# Reading an antibody interface with a Lactococcin 972 family bacteriocin

A loop histidine, with an arginine next to it, is the most distinctive residue of this site on a Lactococcin 972 family bacteriocin from Lactobacillus. Its ring can both pack against side chains and form hydrogen bonds. Our binder is an antibody Fv. All structures and binding outcomes here are computed rather than measured.

Target sequence: MKKSKKLIASLTATCAAVMLSTSPVLAATVYEHGGVWNYGVGKKYVWSYYSHHRLTHKSSVEGKYYSSSGWVSPGTEARASAEKAQHGNKSYFDVE

Starting Fv: VH: QVQLQQWGAGLLKPSETLSLTCAVYGGSISYYFWSWIRQPPGKGLEWIGEIFYDGTTQYNPSLKSRVTMSVDTSKNQFSLKVSSVTAADTAVYFCARLSWSTLALGVWGKGTTVTVSS VL: QSVLTQPPSASGTPGQRVSISCSGSSSNIGSAGVWWYQQLPGTAPKLLIFQNNQRPSGVPDRFSGSKSGTSASLAISGLRSEDEADYYCAAWDKSVKATVFGTGTKVTVL

This is the structural model for those sequences.
């Protein structure tokens, strides 16, 4: 079991990440941690959209730059997008 | 169109267990939250709780000690049990689905009247 | 506050505007927002407004919602006889860890 201070802080938050670096275009909708996560990479953008009806949540991406929705109230869709990098695009969500 | 059909015993004696079932038609039970809500005669709505299709639950803390919900994905059904009923449990009971587009109870059953005798 | 407070009744004549208040707290309306349900006599509730002020498909634009701080309001403009129903606000309460409903408002069309 990891004991770092960052891991203890993340026990109150749940996150997931998807590596999109090898796909020219990908879009998916999955149901994770009690919410709905729509994420992908298109011609120009990488995105992460996440909604939860009970818990504060956040979405974020790494493309040409990092972009984050910040923490968003339950019931509102958290949205983040950035211009697509050639490689290493990532989409994330986080739940408090 | 998704539709919910609900049934169960409508007349109970005190201390018995209320048991209701809700069947899902025109859609799948998978990947949704399923809820039970009750309404005593002439009164407002009370949220009983919800269950995700994987069996994960959240119950109203005021009822939690007496409430059990379950999902049967093979039958496309979910269920409510309320143990140790009293007259205070007399109500119309509704099943409902959380709709992802609105994050609201968007599909409702027609209701089942449950009466707990004295 | 484990329940949202609404006036027990409201009334108007056809064509008038009726408003229904919903009073909550920082743990519910203040943190999660508000939903509104309409319940016609003898029927199950129906979603009317989601996330404070948004209308689902099929709900006329004469229904509108708003939120300020820990309170919310539903307005019905151009009141019609078919609007005679009970109206409930609802919100997730993060302190209680339950969905809480308002006390309900019966709208009468005179």
């Amino acid at each position: 079991m990891k004991k770092s201070k960052k891991l203890i802080a993340s026990l109150t938050a749940t996150c997931a990440a998807v590596m999109l670096s090898t796909s020219p275009v990908l879009a998916a909708t999955v149901y994770e941690h009690g919410g709905v996560w729509n994420y992908g990479v298109g011609k120009k953008y990488v995105w992460s959209y996440y909604s939860h009806h009970r818990l504060t949540h956040k979405s974020s991406v790494e493309g040409k730059y990092y972009s984050s929705s910040g923490w968003v109230s339950p019931g509102t869709e958290a949205r983040a997008s950035a211009e697509k990098a050639q490689h290493g695009n990532k989409s994330y969500f986080d739940v408090e | 169109q998704v539709q919910l059909q609900q049934w169960g015993a409508g007349l109970l004696k005190p201390s018995e267990t209320l048991s209701l079932t809700c069947a899902v038609y025109g859609g799948s039970i998978s990947y949704y939250f399923w809820s039970w809500i009750r309404q005593p005669p002439g009164k407002g709505l009370e949220w009983i709780g919800e269950i995700f299709y994987d069996g994960t639950t959240q119950y109203n803390p005021s009822l939690k000690s007496r409430v059990t919900m379950s999902v049967d994905t093979s039958k496309n059904q979910f269920s409510l049990k309320v143990s140790s009923v009293t007259a205070a449990d007399t109500a119309v009971y509704f099943c409902a689905r959380l709709s992802w587009s609105t994050l609201a109870l968007g599909v409702w059953g027609k209701g089942t009247t449950v009466t707990v005798s004295s | 506050q484990s329940v949202l407070t609404q006036p027990p009744s409201a009334s108007g004549t056809p064509g008038q505007r009726v408003s229904i208040s919903c009073s909550g707290s920082s743990s519910n309306i203040g943190s999660a927002g508000v939903w509104w349900y309409q319940q016609l006599p003898g029927t199950a509730p129906k979603l009317l407004i989601f996330q404070n002020n948004q209308r689902p498909s099929g709900v006329p634009d004469r229904f509108s919602g708003s939120k300020s701080g820990t309170s919310a309001s539903l307005a019905i403009s151009g009141l019609r006889s078919e609007d005679e129903a009970d109206y409930y606000c609802a919100a997730w309460d993060k302190s209680v860890k339950a969905t809480v409903f308002g006390t309900g408002t019966k709208v009468t069309v005179l």

Numbering runs sequentially along each chain, without an antibody numbering scheme. The histidine, target H53, meets heavy F33, E50, L98 and L103, while target R54 meets heavy E50 and light W92. Heavy W100 lies against target strand residues Y31, G35 and V36, and the light chain reaches the target loop from S73 to T76. Each step makes swaps in the parent sequence, meaning the best design so far.

## Step 1: heavy F33Y and W100M

Versus the parent sequence, the variant with heavy F33Y and W100M is predicted to be the weaker binder. In the parent, F33 in CDR-H1 touches target G34 and H53, and W100 in CDR-H3 covers the strand residues. The variant has no reliable pose, and this step cannot separate the swaps. The pair is dropped.

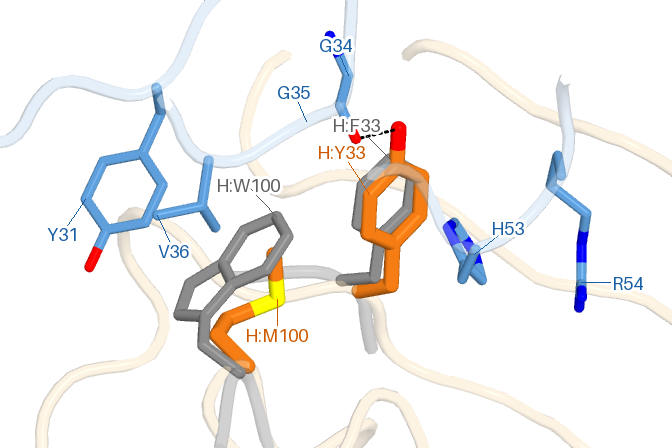
Heavy F33Y and W100M near target Y31, G34, V36 and H53, with old side chains gray, new ones orange and target residues blue. In every panel, a dashed line is a polar contact in that particular model; some don't hold up in repeat predictions, and the text doesn't count them.

## Step 2: heavy F33L

The binding prediction for heavy F33L is a large loss. Leucine stays hydrophobic but lacks the flat ring that rests on target G34 and H53. Ring shape may therefore matter, although there is no dependable pose to check. We keep F33.

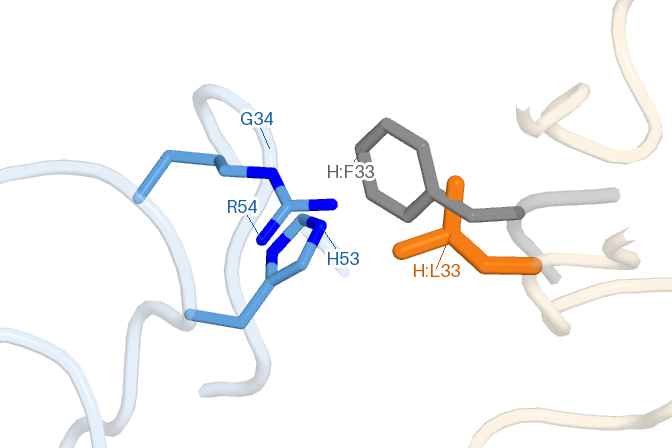
Heavy F33L beside target G34, H53 and R54.

## Step 3: heavy L103G

The heavy L103G variant is expected to bind worse. L103 in CDR-H3 spans target H53 and G75, linking both loops of the site. Glycine removes that side chain and may loosen the CDR, though the variant's placement is uncertain. Leucine stays.

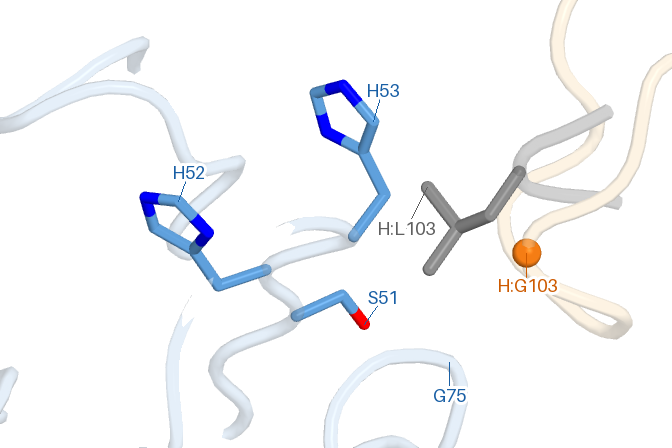
Heavy L103G with target S51, H52, H53 and G75.

## Step 4: light Q51D

The light Q51D variant is modelled as about as good a binder as the parent sequence. Aspartate at this CDR-L2 position keeps the hydrogen bond to target T76, and its packing moves from target G75 to T76. Nearby gains and losses may cancel, and the parent stands.

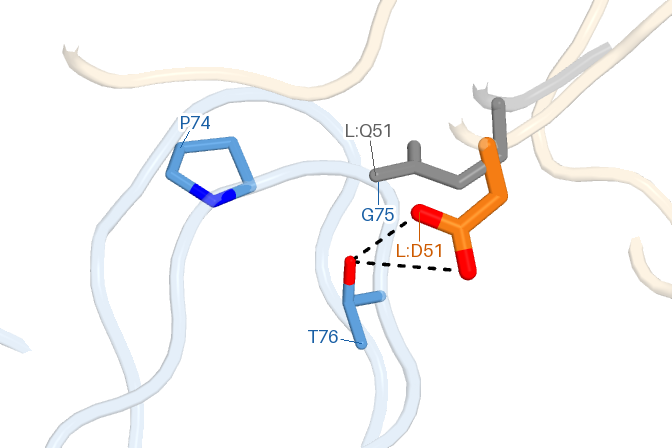
Light Q51D beside target P74, G75 and T76.

## Step 5: heavy F33Y

For heavy F33Y alone, the computed binding call is a gain. Tyrosine preserves the ring contacts with target G34 and H53 and adds a hydrogen bond to the G34 backbone. Glycine leaves its backbone accessible, which plausibly suits the new hydroxyl. Y33 enters the parent sequence, and the loss in step 1 now points toward heavy W100M.

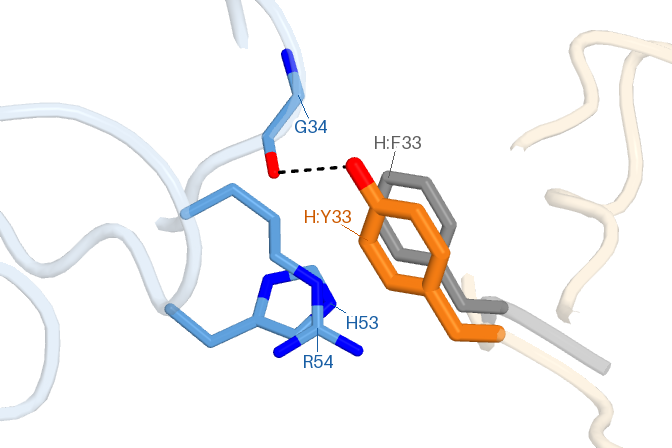
Heavy F33Y with target G34, H53 and R54.

## Step 6: heavy L98F

The heavy L98F variant binds worse, by prediction. Either side chain at this CDR-H3 position touches target H53, but with phenylalanine, heavy L103 loses that histidine and light Q51 loses its hydrogen bond to target T76. The bulkier ring may displace its neighbours, so L98 remains.

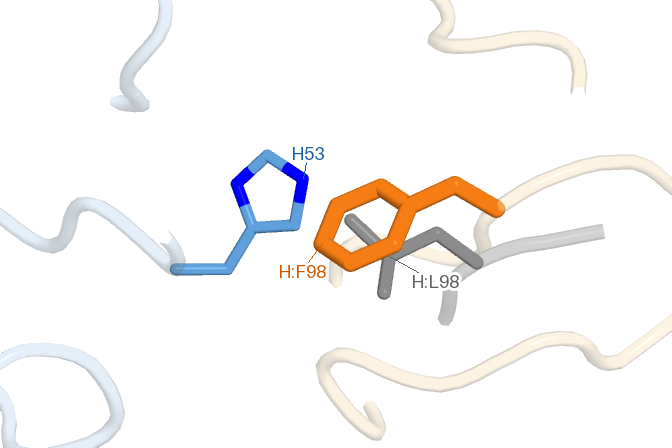
Heavy L98F next to target H53.

## Step 7: heavy W100F and light W92E

Against the parent sequence, heavy W100F with light W92E gives a much weaker predicted binder. The first swap shrinks the ring on the target strands. The second removes a CDR-L3 tryptophan that lies against target R54 and hydrogen-bonds to its backbone. No trustworthy pose emerges, and either swap could be responsible. Neither is kept.

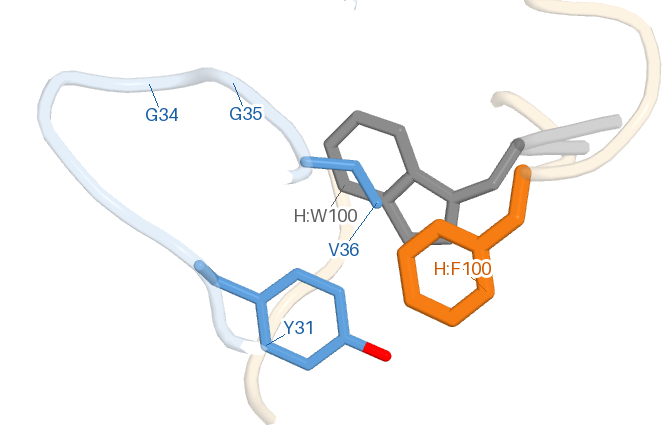
Heavy W100F with target Y31, G34, G35 and V36.

## Step 8: heavy W100M and light S31A

The binding forecast for heavy W100M with light S31A is a large loss. Flexible methionine probably replaces tryptophan's broad face poorly, as step 1 suggests. Light S31 in CDR-L1 has a backbone hydrogen bond to target S73, but the complex is too uncertain to show what alanine does. Both swaps are dropped.

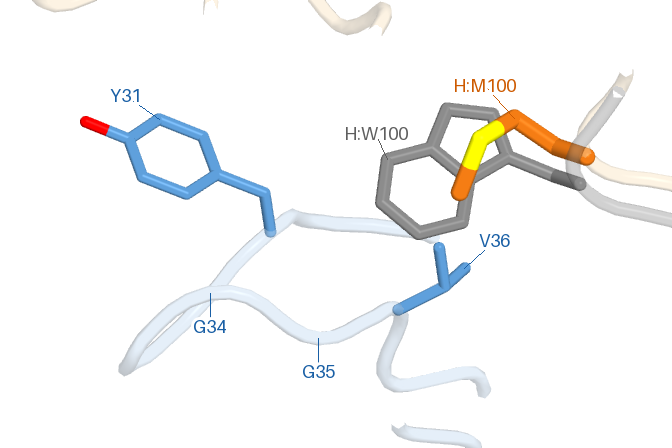
Heavy W100M with target Y31, G34, G35 and V36.

## Step 9: light S31D

The light S31D variant is predicted to bind better. Serine's backbone hydrogen bond to target S73 gives way to one involving the aspartate side chain. A carboxylate is a good acceptor for a serine hydroxyl, which may explain the gain. Light D31 joins heavy Y33 in the parent sequence.

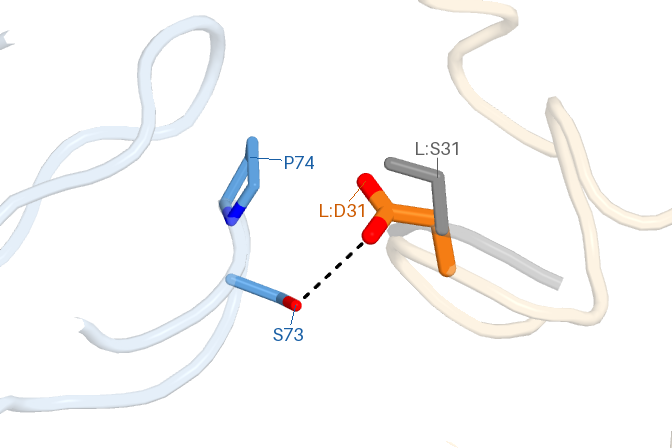
Light S31D beside target S73 and P74.

## Step 10: heavy Y33D

Compared with the parent sequence, heavy Y33D is computed to be a far weaker binder. Short, charged aspartate cannot reproduce the ring lying on target G34 and H53, and the variant cannot be placed reliably. As with leucine, the missing aromatic face is a likely cause. Y33 stays.

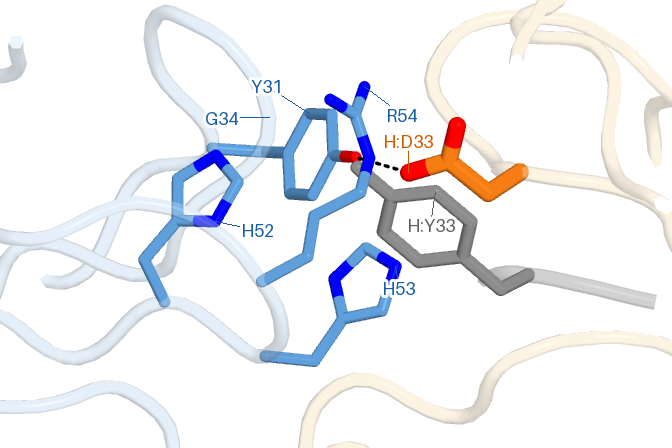
Heavy Y33D among target Y31, G34, H52, H53 and R54.

## Step 11: light G33A and Q51D

The predicted binding call for light G33A with Q51D is essentially no change. Glycine in CDR-L1 has no stable target contact, whereas alanine touches target G75 and forms a backbone-to-backbone hydrogen bond with target P74. Light D51 still bonds to target T76, but light D31 loses its bond to target S73. The trade appears even, and the parent stands.

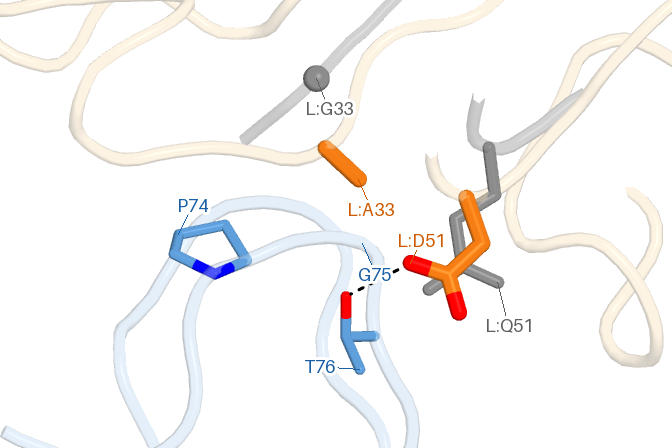
Light G33A and Q51D along target P74, G75 and T76.

## Step 12: heavy Y33R and light T99D

The variant with heavy Y33R and light T99D is expected to bind far worse. In CDR-L3, D99 turns threonine's hydrogen bond with target R54 into a salt bridge. Heavy R33 keeps the bond to target G34 but brings positive charge close to that same arginine. The pose shifts, and heavy E50 loses target H53. Repulsion is a plausible cause, though neither swap is isolated. Both are discarded.

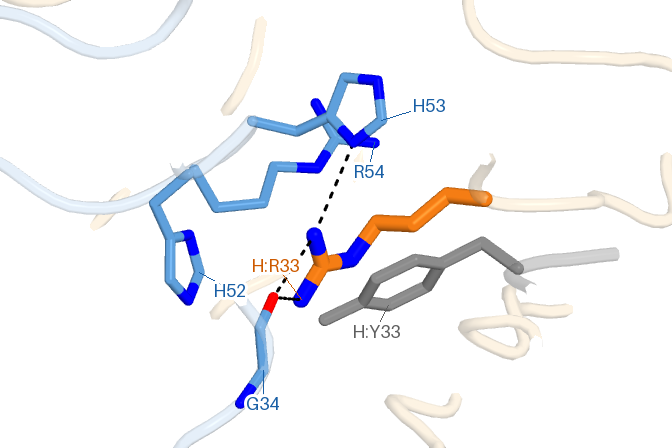
Heavy Y33R near target G34, H52, H53 and R54.

## Step 13: light Q51D

Versus the current parent sequence, light Q51D alone is predicted to be much the weaker binder. The bond to target T76 survives, but light D31, A32 and W35 lose contacts with target S73, P74 and G75, respectively. The same swap is neutral in steps 4 and 11, so its effect seems to depend on the surrounding sequence. Step 11 shares some of these losses, so contacts do not fully explain the drop. Q51 stays.

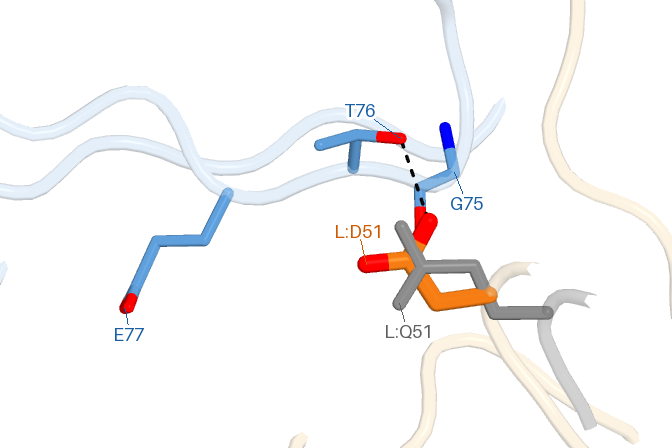
Light Q51D beside target G75, T76 and E77.

## Step 14: light G33A

For light G33A alone, the modelled binding result is a loss. Alanine again reaches target P74 and G75, but light D31 and Q51 lose their hydrogen bonds, and heavy L103 trades target H53 for S51. Even a methyl group seems able to change how the loop is seated. Glycine remains.

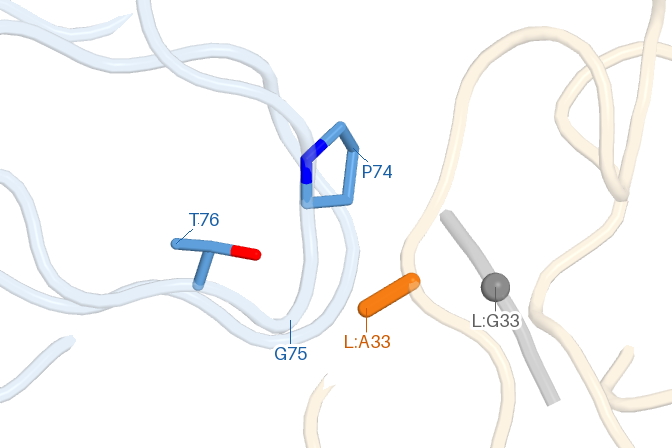
Light G33A with target P74, G75 and T76.

## Step 15: light D31S and G33A

With light D31S and G33A, the Fv is computed to bind worse. Serine recovers its backbone bond to target S73, and alanine makes the same contacts as before. However, light Q51 loses its bond to target T76, light W35 leaves target G75, and heavy L103 leaves target H53. Serine does not rescue the alanine, and the parent is unchanged.

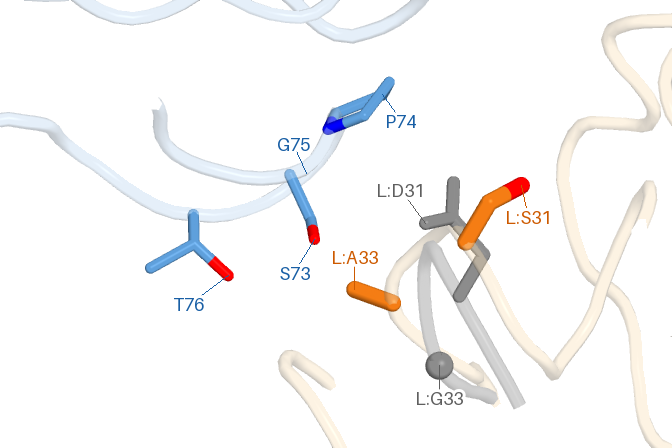
Light D31S and G33A along target S73 through T76.

## Step 16: heavy F52Y and light K97E

Relative to the parent sequence, heavy F52Y with light K97E is predicted to be the stronger binder. In CDR-H2, phenylalanine only grazes target G34, while tyrosine settles against it. Heavy L103 also gains target S51. Light position 97 in CDR-L3 has no persistent target contact before or after, so any effect of its charge reversal is presumably indirect. We cannot divide the credit, and both swaps are carried forward.

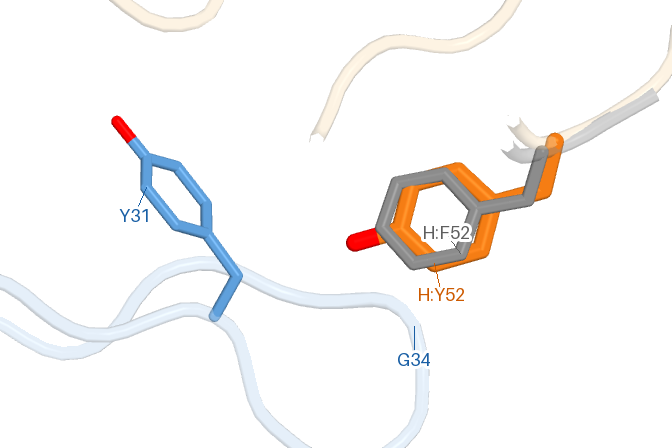
Heavy F52Y near target Y31 and G34.

## Step 17: heavy W100Y and light Q51Y

The binding prediction for heavy W100Y with light Q51Y is a loss. The smaller ring at heavy 100 retains target Y31 and V36 but misses G35. Light Y51 lies against target G75 and T76 without glutamine's hydrogen bond, and light D31 loses its bond to target S73. Either swap may contribute, and neither is kept.

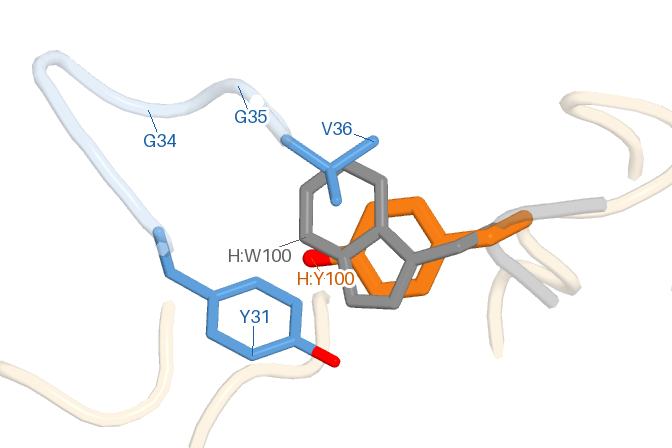
Heavy W100Y with target Y31, G34, G35 and V36.

## The resulting design

The best design overall is the step 16 variant, carrying heavy F33Y and F52Y with light S31D and K97E. It is predicted to bind far better than the start, and its interface is modelled with confidence.

Final Fv: VH: QVQLQQWGAGLLKPSETLSLTCAVYGGSISYYYWSWIRQPPGKGLEWIGEIYYDGTTQYNPSLKSRVTMSVDTSKNQFSLKVSSVTAADTAVYFCARLSWSTLALGVWGKGTTVTVSS VL: QSVLTQPPSASGTPGQRVSISCSGSSSNIGDAGVWWYQQLPGTAPKLLIFQNNQRPSGVPDRFSGSKSGTSASLAISGLRSEDEADYYCAAWDKSVEATVFGTGTKVTVL

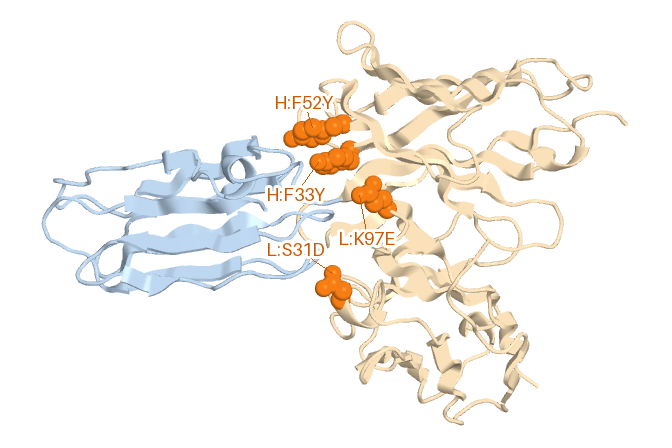
The whole complex, with the target pale blue, the binder pale orange and side chains that differ from the start as orange spheres.

## What this target wants from a binder

Around target H53 and G34, the predictions favor an aromatic ring at heavy 33, preferably tyrosine for its added hydrogen bond, and leucines at heavy 98 and 103. Heavy E50, never varied here, engages both target H53 and R54, while light W92 and T99 also hold the arginine. On the target strands, they favor the broad face of heavy W100, although its replacements all come paired with other swaps. Heavy Y52 and light E97 are supported only together.

Along target S73 to T76, the predictions favor hydrogen-bonding side chains, aspartate at light 31 and glutamine at light 51, with glycine at light 33. They argue against leucine or charged residues at heavy 33, extra bulk at heavy 98 and removing the side chain at heavy 103. Judge each new contact together with the neighbouring contacts it displaces.